Designing a minibinder against a helical surface of serine acetyltransferase

The surface this binder covers on serine acetyltransferase is mostly helical, with exposed leucines and phenylalanines interspersed with a few polar and basic side chains. The binder is a 91-residue, three-helix protein. Everything said here about structure and binding comes from computational prediction, not measurement.

Target sequence: MGVFSRIREDVAAARTHDPAARSNTEVFLAYSGLHAVWTYRLTNRLWRHGLRLPARLLSQFSRFLTGIEIHPGATIGRRLFIDHGMGVVIGETAELGDDVMLYHAVTLGGTSRHGVARGEKRHPTLEDGVTVGAGAKVLGPITIGAWSTIGANAVVTKDAPPSSLLVGIPAQARPAKPETAEHARGGNLLP

Starting binder: SEKEEKYREFLERKYASAILLLAMMIEKKLDEGNLEEAQKEIKEYAKSMKKLFEEHYEEIMKNVKMTPEERKHVEQNMKNAEAVFKALEAL

Predicted starting complex, target first:
Amino acid sequence: MGVFSRIREDVAAARTHDPAARSNTEVFLAYSGLHAVWTYRLTNRLWRHGLRLPARLLSQFSRFLTGIEIHPGATIGRRLFIDHGMGVVIGETAELGDDVMLYHAVTLGGTSRHGVARGEKRHPTLEDGVTVGAGAKVLGPITIGAWSTIGANAVVTKDAPPSSLLVGIPAQARPAKPETAEHARGGNLLP
Amino acid sequence: SEKEEKYREFLERKYASAILLLAMMIEKKLDEGNLEEAQKEIKEYAKSMKKLFEEHYEEIMKNVKMTPEERKHVEQNMKNAEAVFKALEAL
């Protein structure tokens, strides 16, 4: 898939998620979450080709402009949508499936406390369609099953099966109702 | 302020176009394994972006009313950006 096709797909996805979006031009020019993702795709390509310092430097510049930090080593699927985005951090070994949605101030963070080899999986995996509410912290090499919803400000440190609702500090998982999953995908859990 | 919002909008518009142009310019070089040419393009990108940021920094410092605290933040942000561009140029 070429650069233009991915951008068109991302713009369409952003318009689906954000009722305030008024045109493709506005989304392309003004949505910092998309600028961060597009930069990530370039830095990920550089990273995988061994151009690691250039990748890290461009990623840091992107963080400066967008307020969003995406490590070049992360694995991110299609149509990631980051709403507003200030304070989002996605770590080096994070794995995100397709159609993941993140709100502002979300951390996909690692645990590096003991004996973790360089590059070893230490950040979360978010399967397809996972939505992460504003301010949530998802920590460690855990897996959050597809179409789960993580509530705002939740602290998630354990695996969850697909279609879960995770709320609280520490987060407790329970089966999500279809209505709740649809709502979180639409972004209505945030102000 | 209205002027601060226009500056941010201008940077965002330039950044979106600039990063996509960079991606298009080096995608083929990366696919072909021509890493040295890809790095050259990144260095030229860094020079162009540095110049753009310096010009807009001068405009901001000259034309936008800021509190001393806001001025310090803008100055620090420019220093951070320059450090990144310098490092990219030195590749």

Each trial is compared with the parent sequence, meaning the best design up to that point. Residues belong to the binder unless identified as the target's.

1. Glutamine in place of Arg13, glycine in place of Asp31 and phenylalanine in place of Leu88 are strongly disfavored by the calculation. In the parent, Arg13 rests on target Leu29, Asp31 forms a salt bridge with target Arg45, and Leu88 lies against target Leu57 and Leu58. The variant has no reliable docked structure. Lost charge pairing and extra bulk at 88 are both plausible causes.

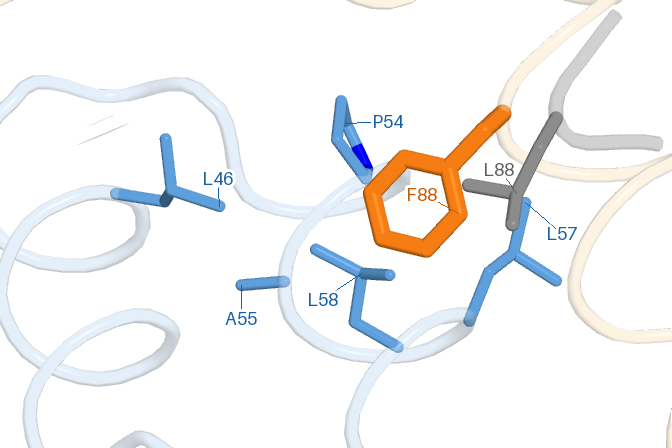
Phenylalanine in place of Leu88, overlaid on the parent's pose near target Pro54, Leu57 and Leu58, with the old side chain gray, the new one orange and target residues blue. Each close-up shows one of several predicted models, with close polar atoms joined by dashes; the description keeps to bonds found in a majority of the models.

2. With leucine in place of Glu12, lysine in place of Glu27 and asparagine in place of Phe85, the predicted effect is strongly negative, and the binder's placement becomes uncertain. Leucine cannot keep Glu12's hydrogen bond to target Ser32, lysine brings positive charge near target Arg45, and asparagine removes a ring that sits against target Phe61. Any of these could be responsible.

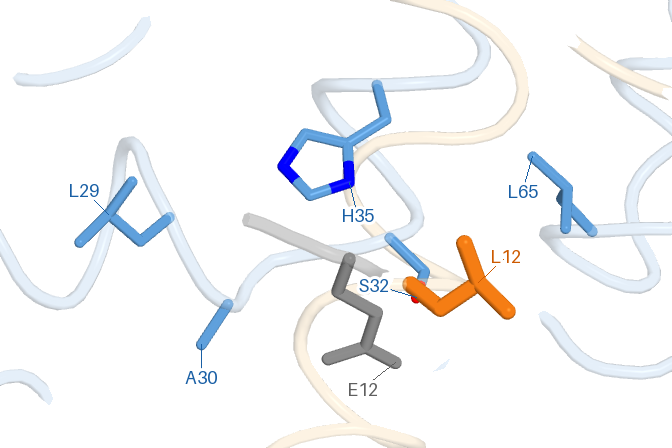
Leucine in place of Glu12, overlaid on the parent's pose near target Ser32, His35 and Leu65.

3. The calculation heavily disfavors aspartate in place of Glu27, asparagine in place of Asp31 and phenylalanine in place of Leu35. No dependable complex emerges. In the parent, Glu27 only grazes the target, while Leu35 meets target His49 and Leu51. Asparagine keeps Asp31's shape but lacks the charge for its salt bridge, a possible cause that cannot be separated from the others.

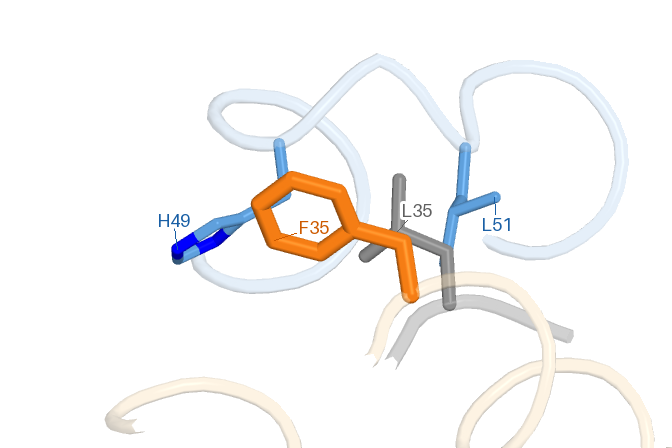
Phenylalanine in place of Leu35, with target His49 and Leu51.

4. Valine in place of Ser17, methionine in place of Phe53 and aspartate in place of Asn77 are favored, and this becomes the parent sequence. Ser17 hardly reaches target Phe28, whereas valine settles against the ring, a sensible nonpolar pairing. Met53 loses the phenylalanine's steady contact with target Phe61 and Phe64, and Asp77 stays on Phe64. Glu12 adds a hydrogen bond to target His35, though Arg13, Tyr15 and Ala16 shed some packing. The credit belongs to the set.

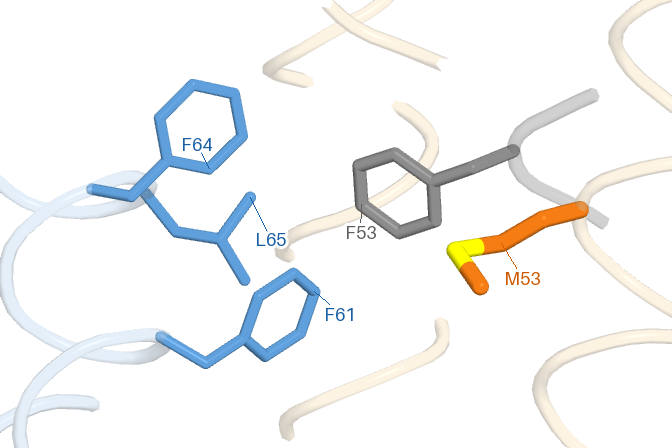
Methionine in place of Phe53, with target Phe61, Phe64 and Leu65.

5. Isoleucine in place of Leu22, arginine in place of Asp77 and alanine in place of Leu88 have a large negative predicted effect, leaving no trustworthy pose. In the parent, Leu22 touches target Leu42, Asp77 touches target Phe64, and Leu88 spans target Pro54, Leu57 and Leu58. Alanine is probably too short to cover that patch, although the altered branching and reversed charge may also matter.

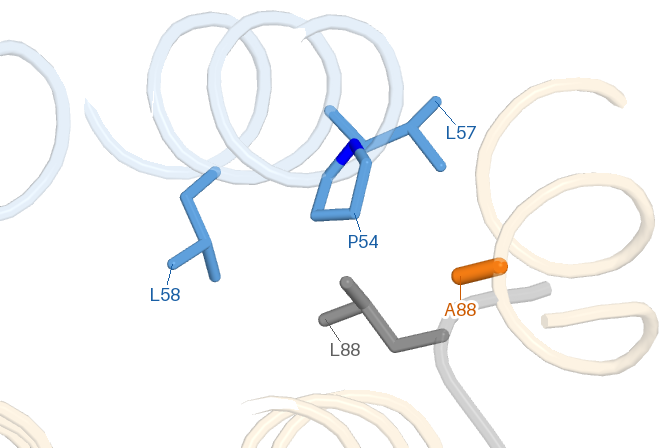
Alanine in place of Leu88, with target Pro54, Leu57 and Leu58.

6. For phenylalanine in place of Met78 and isoleucine in place of Val84, the predicted effect is positive, and both are carried forward. Valine reaches only target Leu57, while the longer isoleucine also meets target Gln60 and Phe61. Arg13 returns to target Leu29. Neither residue at 78 contacts the target steadily, so better filling at 84 is the more visible explanation, but an effect of Phe78 on the fold remains possible.

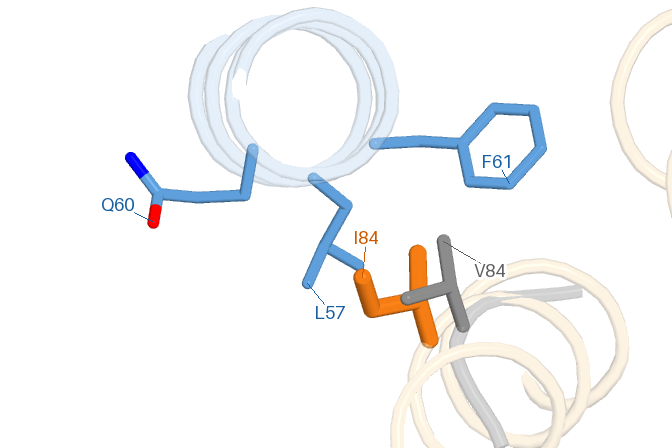
Isoleucine in place of Val84, with target Leu57, Gln60 and Phe61.

7. Tryptophan in place of Leu88, on its own, is strongly disfavored. The indole keeps target Leu57 and Leu58 but loses Pro54. On the first helix, Val17, Ile19 and Leu20 lose target Phe28, Leu42 and Trp38, respectively, although Arg8 gains a hydrogen bond to the backbone of target Phe64. The large ring seems to shift how the whole binder sits.

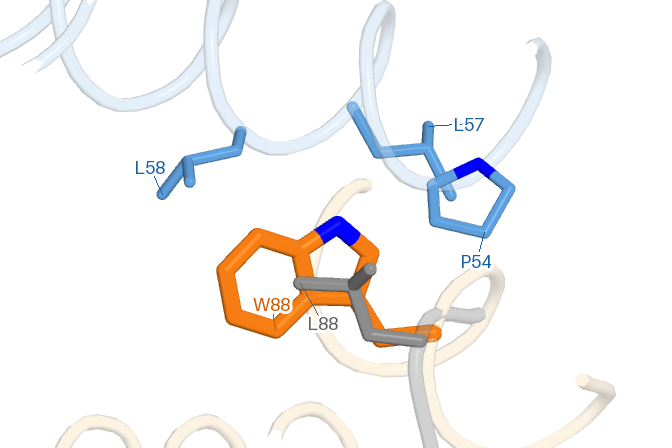
Tryptophan in place of Leu88, with target Pro54, Leu57 and Leu58.

8. Leucine in place of Glu12 with glycine in place of Ala23 is disfavored by the calculation. Leucine lies against target His35 and Leu65 but cannot reproduce the glutamate's hydrogen bonds to target Ser32 and His35. Glycine nearly loses alanine's contact with target Leu42 and also tends to destabilize helices. Either loss could explain the result.

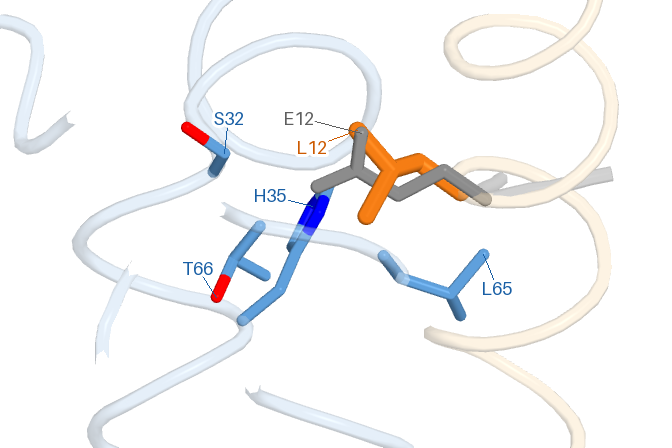
Leucine in place of Glu12, with target Ser32, His35, Leu65 and Thr66.

9. Asparagine in place of Ala81 has a positive predicted effect and joins the parent sequence. Alanine touches only target Phe64, while asparagine reaches Phe61 too, suggesting that added reach helps even from a polar side chain. Tyr15 switches its hydrogen bond from target Thr39 to the backbone of target Leu58, and Ile19 gains packing on Leu58. Arg13 and Ala87 lose their contacts with target Leu29 and Leu57.

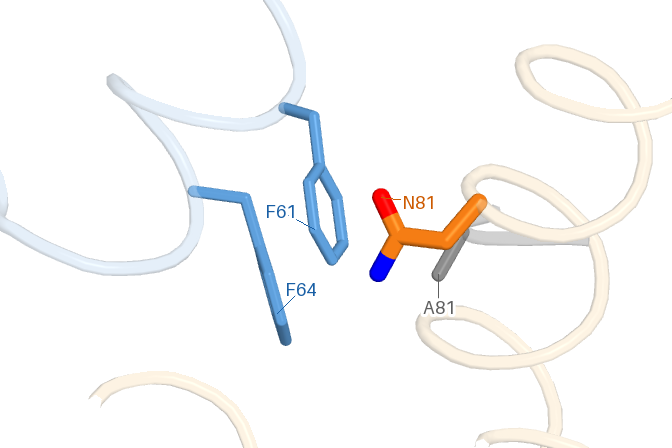
Asparagine in place of Ala81, with target Phe61 and Phe64.

10. The calculation strongly disfavors methionine in place of Glu27. The glutamate only brushes target Met1, Val3 and Arg45, whereas methionine lodges against target Arg41, Leu42 and Arg45. Meanwhile Ile19 loses target Leu42 and Leu58, and Tyr15 reverts to target Thr39. More local contact is not necessarily better: methionine may displace the helix, and it removes a negative charge beside arginines.

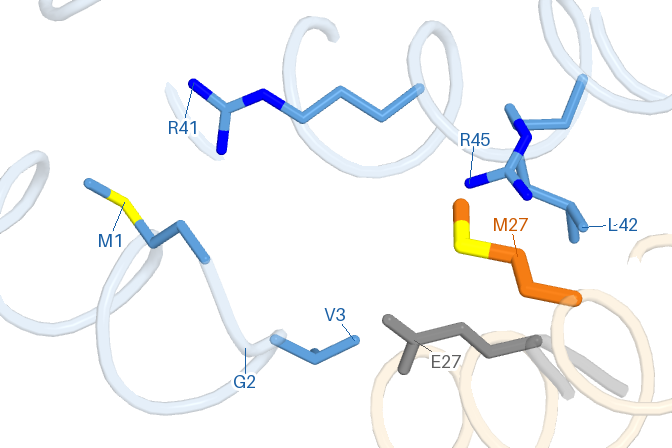
Methionine in place of Glu27, with target Val3, Arg41, Leu42 and Arg45.

11. Valine in place of Leu20, tyrosine in place of Leu22 and isoleucine in place of Asp77 give a strongly negative predicted effect. Val20 keeps target Ile7 and Phe28 but trades Trp38 for Phe4, and Ile77 stays on target Phe64. Tyr22 makes no lasting contact where leucine meets target Leu42, and Ile19 also leaves Leu42. Uncovering that leucine is a plausible cost, though no substitution is isolated.

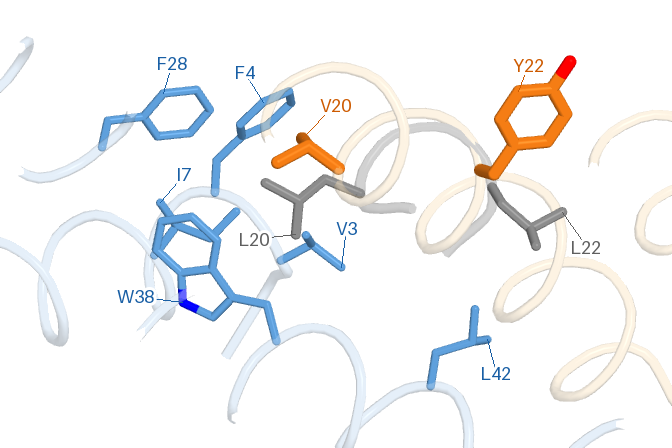
Valine in place of Leu20 and tyrosine in place of Leu22, with target Phe4, Ile7, Phe28, Trp38 and Leu42.

12. Phenylalanine in place of Arg8, methionine in place of Leu20 and leucine in place of Met49 are disfavored. Phe8 keeps target Phe64 but loses Leu65, and Met20 keeps target Ile7 and Phe28 but loses Trp38. Leu49 presses more closely on target Phe61, while Ile84 loses that ring. Like valine, methionine at 20 misses Trp38, hinting that leucine's shape fits better.

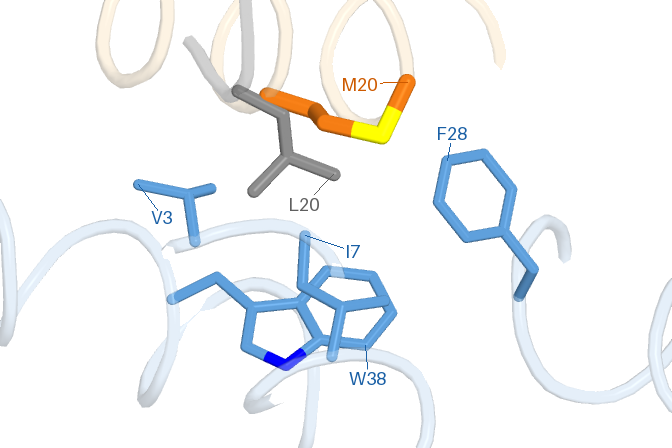
Methionine in place of Leu20, with target Val3, Ile7, Phe28 and Trp38.

13. With glycine in place of Ala16 and leucine in place of Ile19, the predicted effect is negative. Glycine gives up alanine's contact with target His35. Leucine retains target Thr39 but not Leu42 or Leu58, despite having the same size as isoleucine. Branching at 19 may matter, as may the lost methyl group at 16.

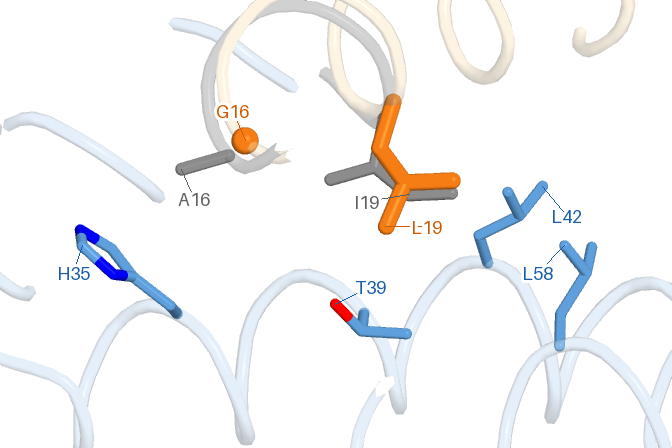
Leucine in place of Ile19 and glycine in place of Ala16, with target His35, Thr39, Leu42 and Leu58.

14. Phenylalanine in place of Arg8, glutamine in place of Glu9 and alanine in place of Glu59 are neither favored nor disfavored, so the parent stays. Phe8 covers target Phe64 and Leu65 as arginine does, and positions 9 and 59 make no steady target contact before or after. This suggests that the cost in trial 12 comes from position 20 or 49.

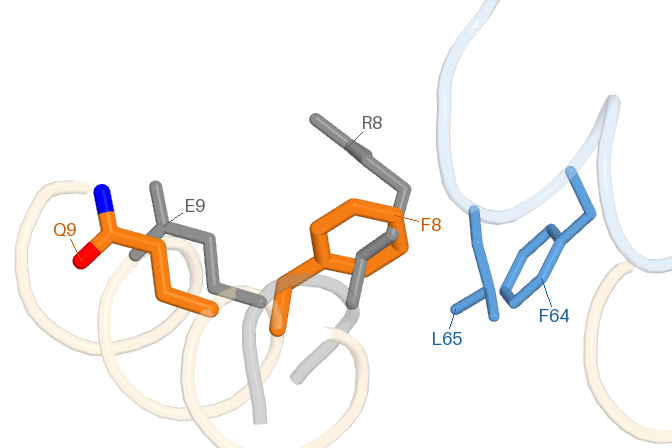
Phenylalanine in place of Arg8 and glutamine in place of Glu9, with target Phe64 and Leu65.

15. For lysine in place of Arg8 and aspartate in place of Glu27, the predicted effect is about neutral, and neither is kept. Lysine holds target Phe64 but loses Leu65, while aspartate turns a glancing contact with target Arg45 into a salt bridge. These may offset each other. Tolerance of Asp27 here points toward position 31 or 35 as the problem in trial 3.

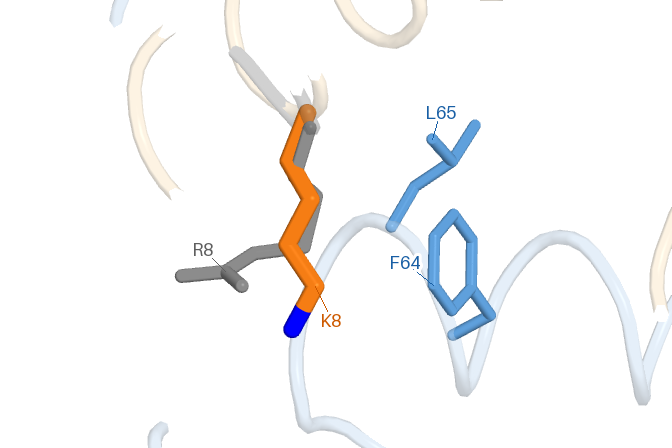
Lysine in place of Arg8, with target Phe64 and Leu65.

16. The calculation is indifferent to isoleucine in place of Leu35, which is not retained. Isoleucine keeps target His49 and adds Leu51, and Glu27 pairs with target Arg45, but Ile19 loses target Thr39 and Leu58. As in trial 14, Tyr15 exchanges the backbone of target Leu58 for Thr39 without an overall penalty, so either hydrogen bond seems acceptable.

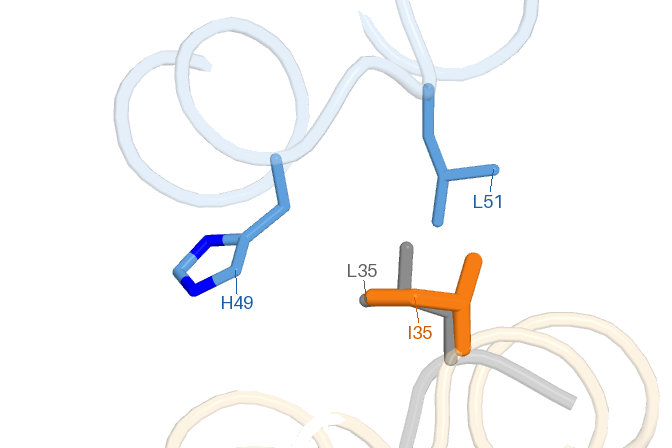
Isoleucine in place of Leu35, with target His49 and Leu51.

17. Methionine in place of Tyr45 is disfavored. Both side chains only skim target Leu58, so direct contacts do not explain the result. Tyr15 and Ile19 lose their contacts with that leucine, and Ile84 loses target Phe61, so the tyrosine may help support other interface residues.

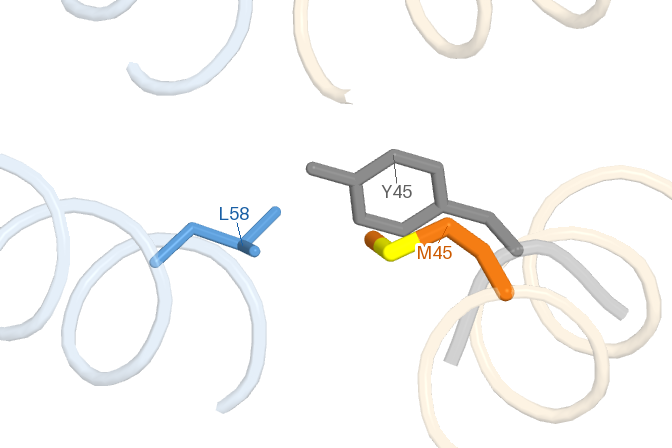
Methionine in place of Tyr45, with target Leu58.

The best design is the one from trial 9, carrying Val17, Met53, Asp77, Phe78, Asn81 and Ile84. The calculation favors it by a wide margin over the start and models its interface confidently, with Met53 now resting on target Phe61.

Final binder: SEKEEKYREFLERKYAVAILLLAMMIEKKLDEGNLEEAQKEIKEYAKSMKKLMEEHYEEIMKNVKMTPEERKHVEQDFKNNEAIFKALEAL

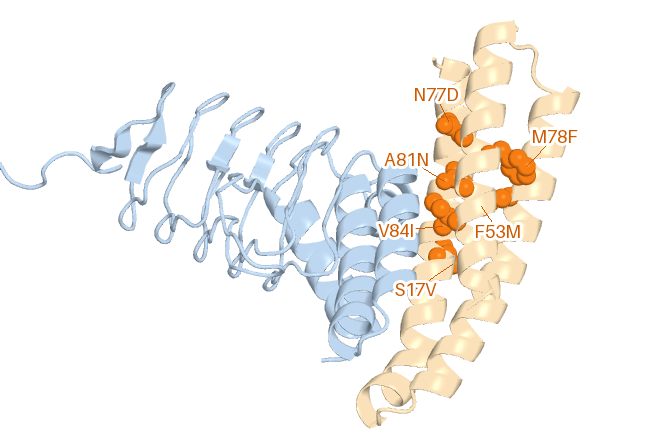
The final complex, with the target pale blue, the binder pale orange and side chains that differ from the start as orange spheres.

For this target, the predictions favor closely fitted nonpolar side chains with polar partners at the edges. On the first helix, Val17 and Leu20 cover target Phe28, while Ile19, Leu22, Ala23 and Ile26 gather around target Leu42. Tyr15 supplies both a ring for packing and a hydroxyl for hydrogen bonding. On the third helix, Asn81, Ile84 and Phe85 meet target Phe61, and the medium-sized Leu88 covers target Pro54, Leu57 and Leu58. Glutamate at 12 suits target Ser32 and His35, and acids at 27 and 31 suit the neighborhood of target Arg45, though the evidence for 12 and 31 comes only from combined substitutions.

Positions 8, 9 and 59 appear forgiving, and 35 accepts leucine or isoleucine. The clearest things to avoid are tryptophan at 88, methionine at 27 and methionine at 45, each disfavored on its own. Less certainly, the predictions also argue against glycine at 16 or 23, reshaping the side chains at 19, 20 and 22, and shrinking Leu88.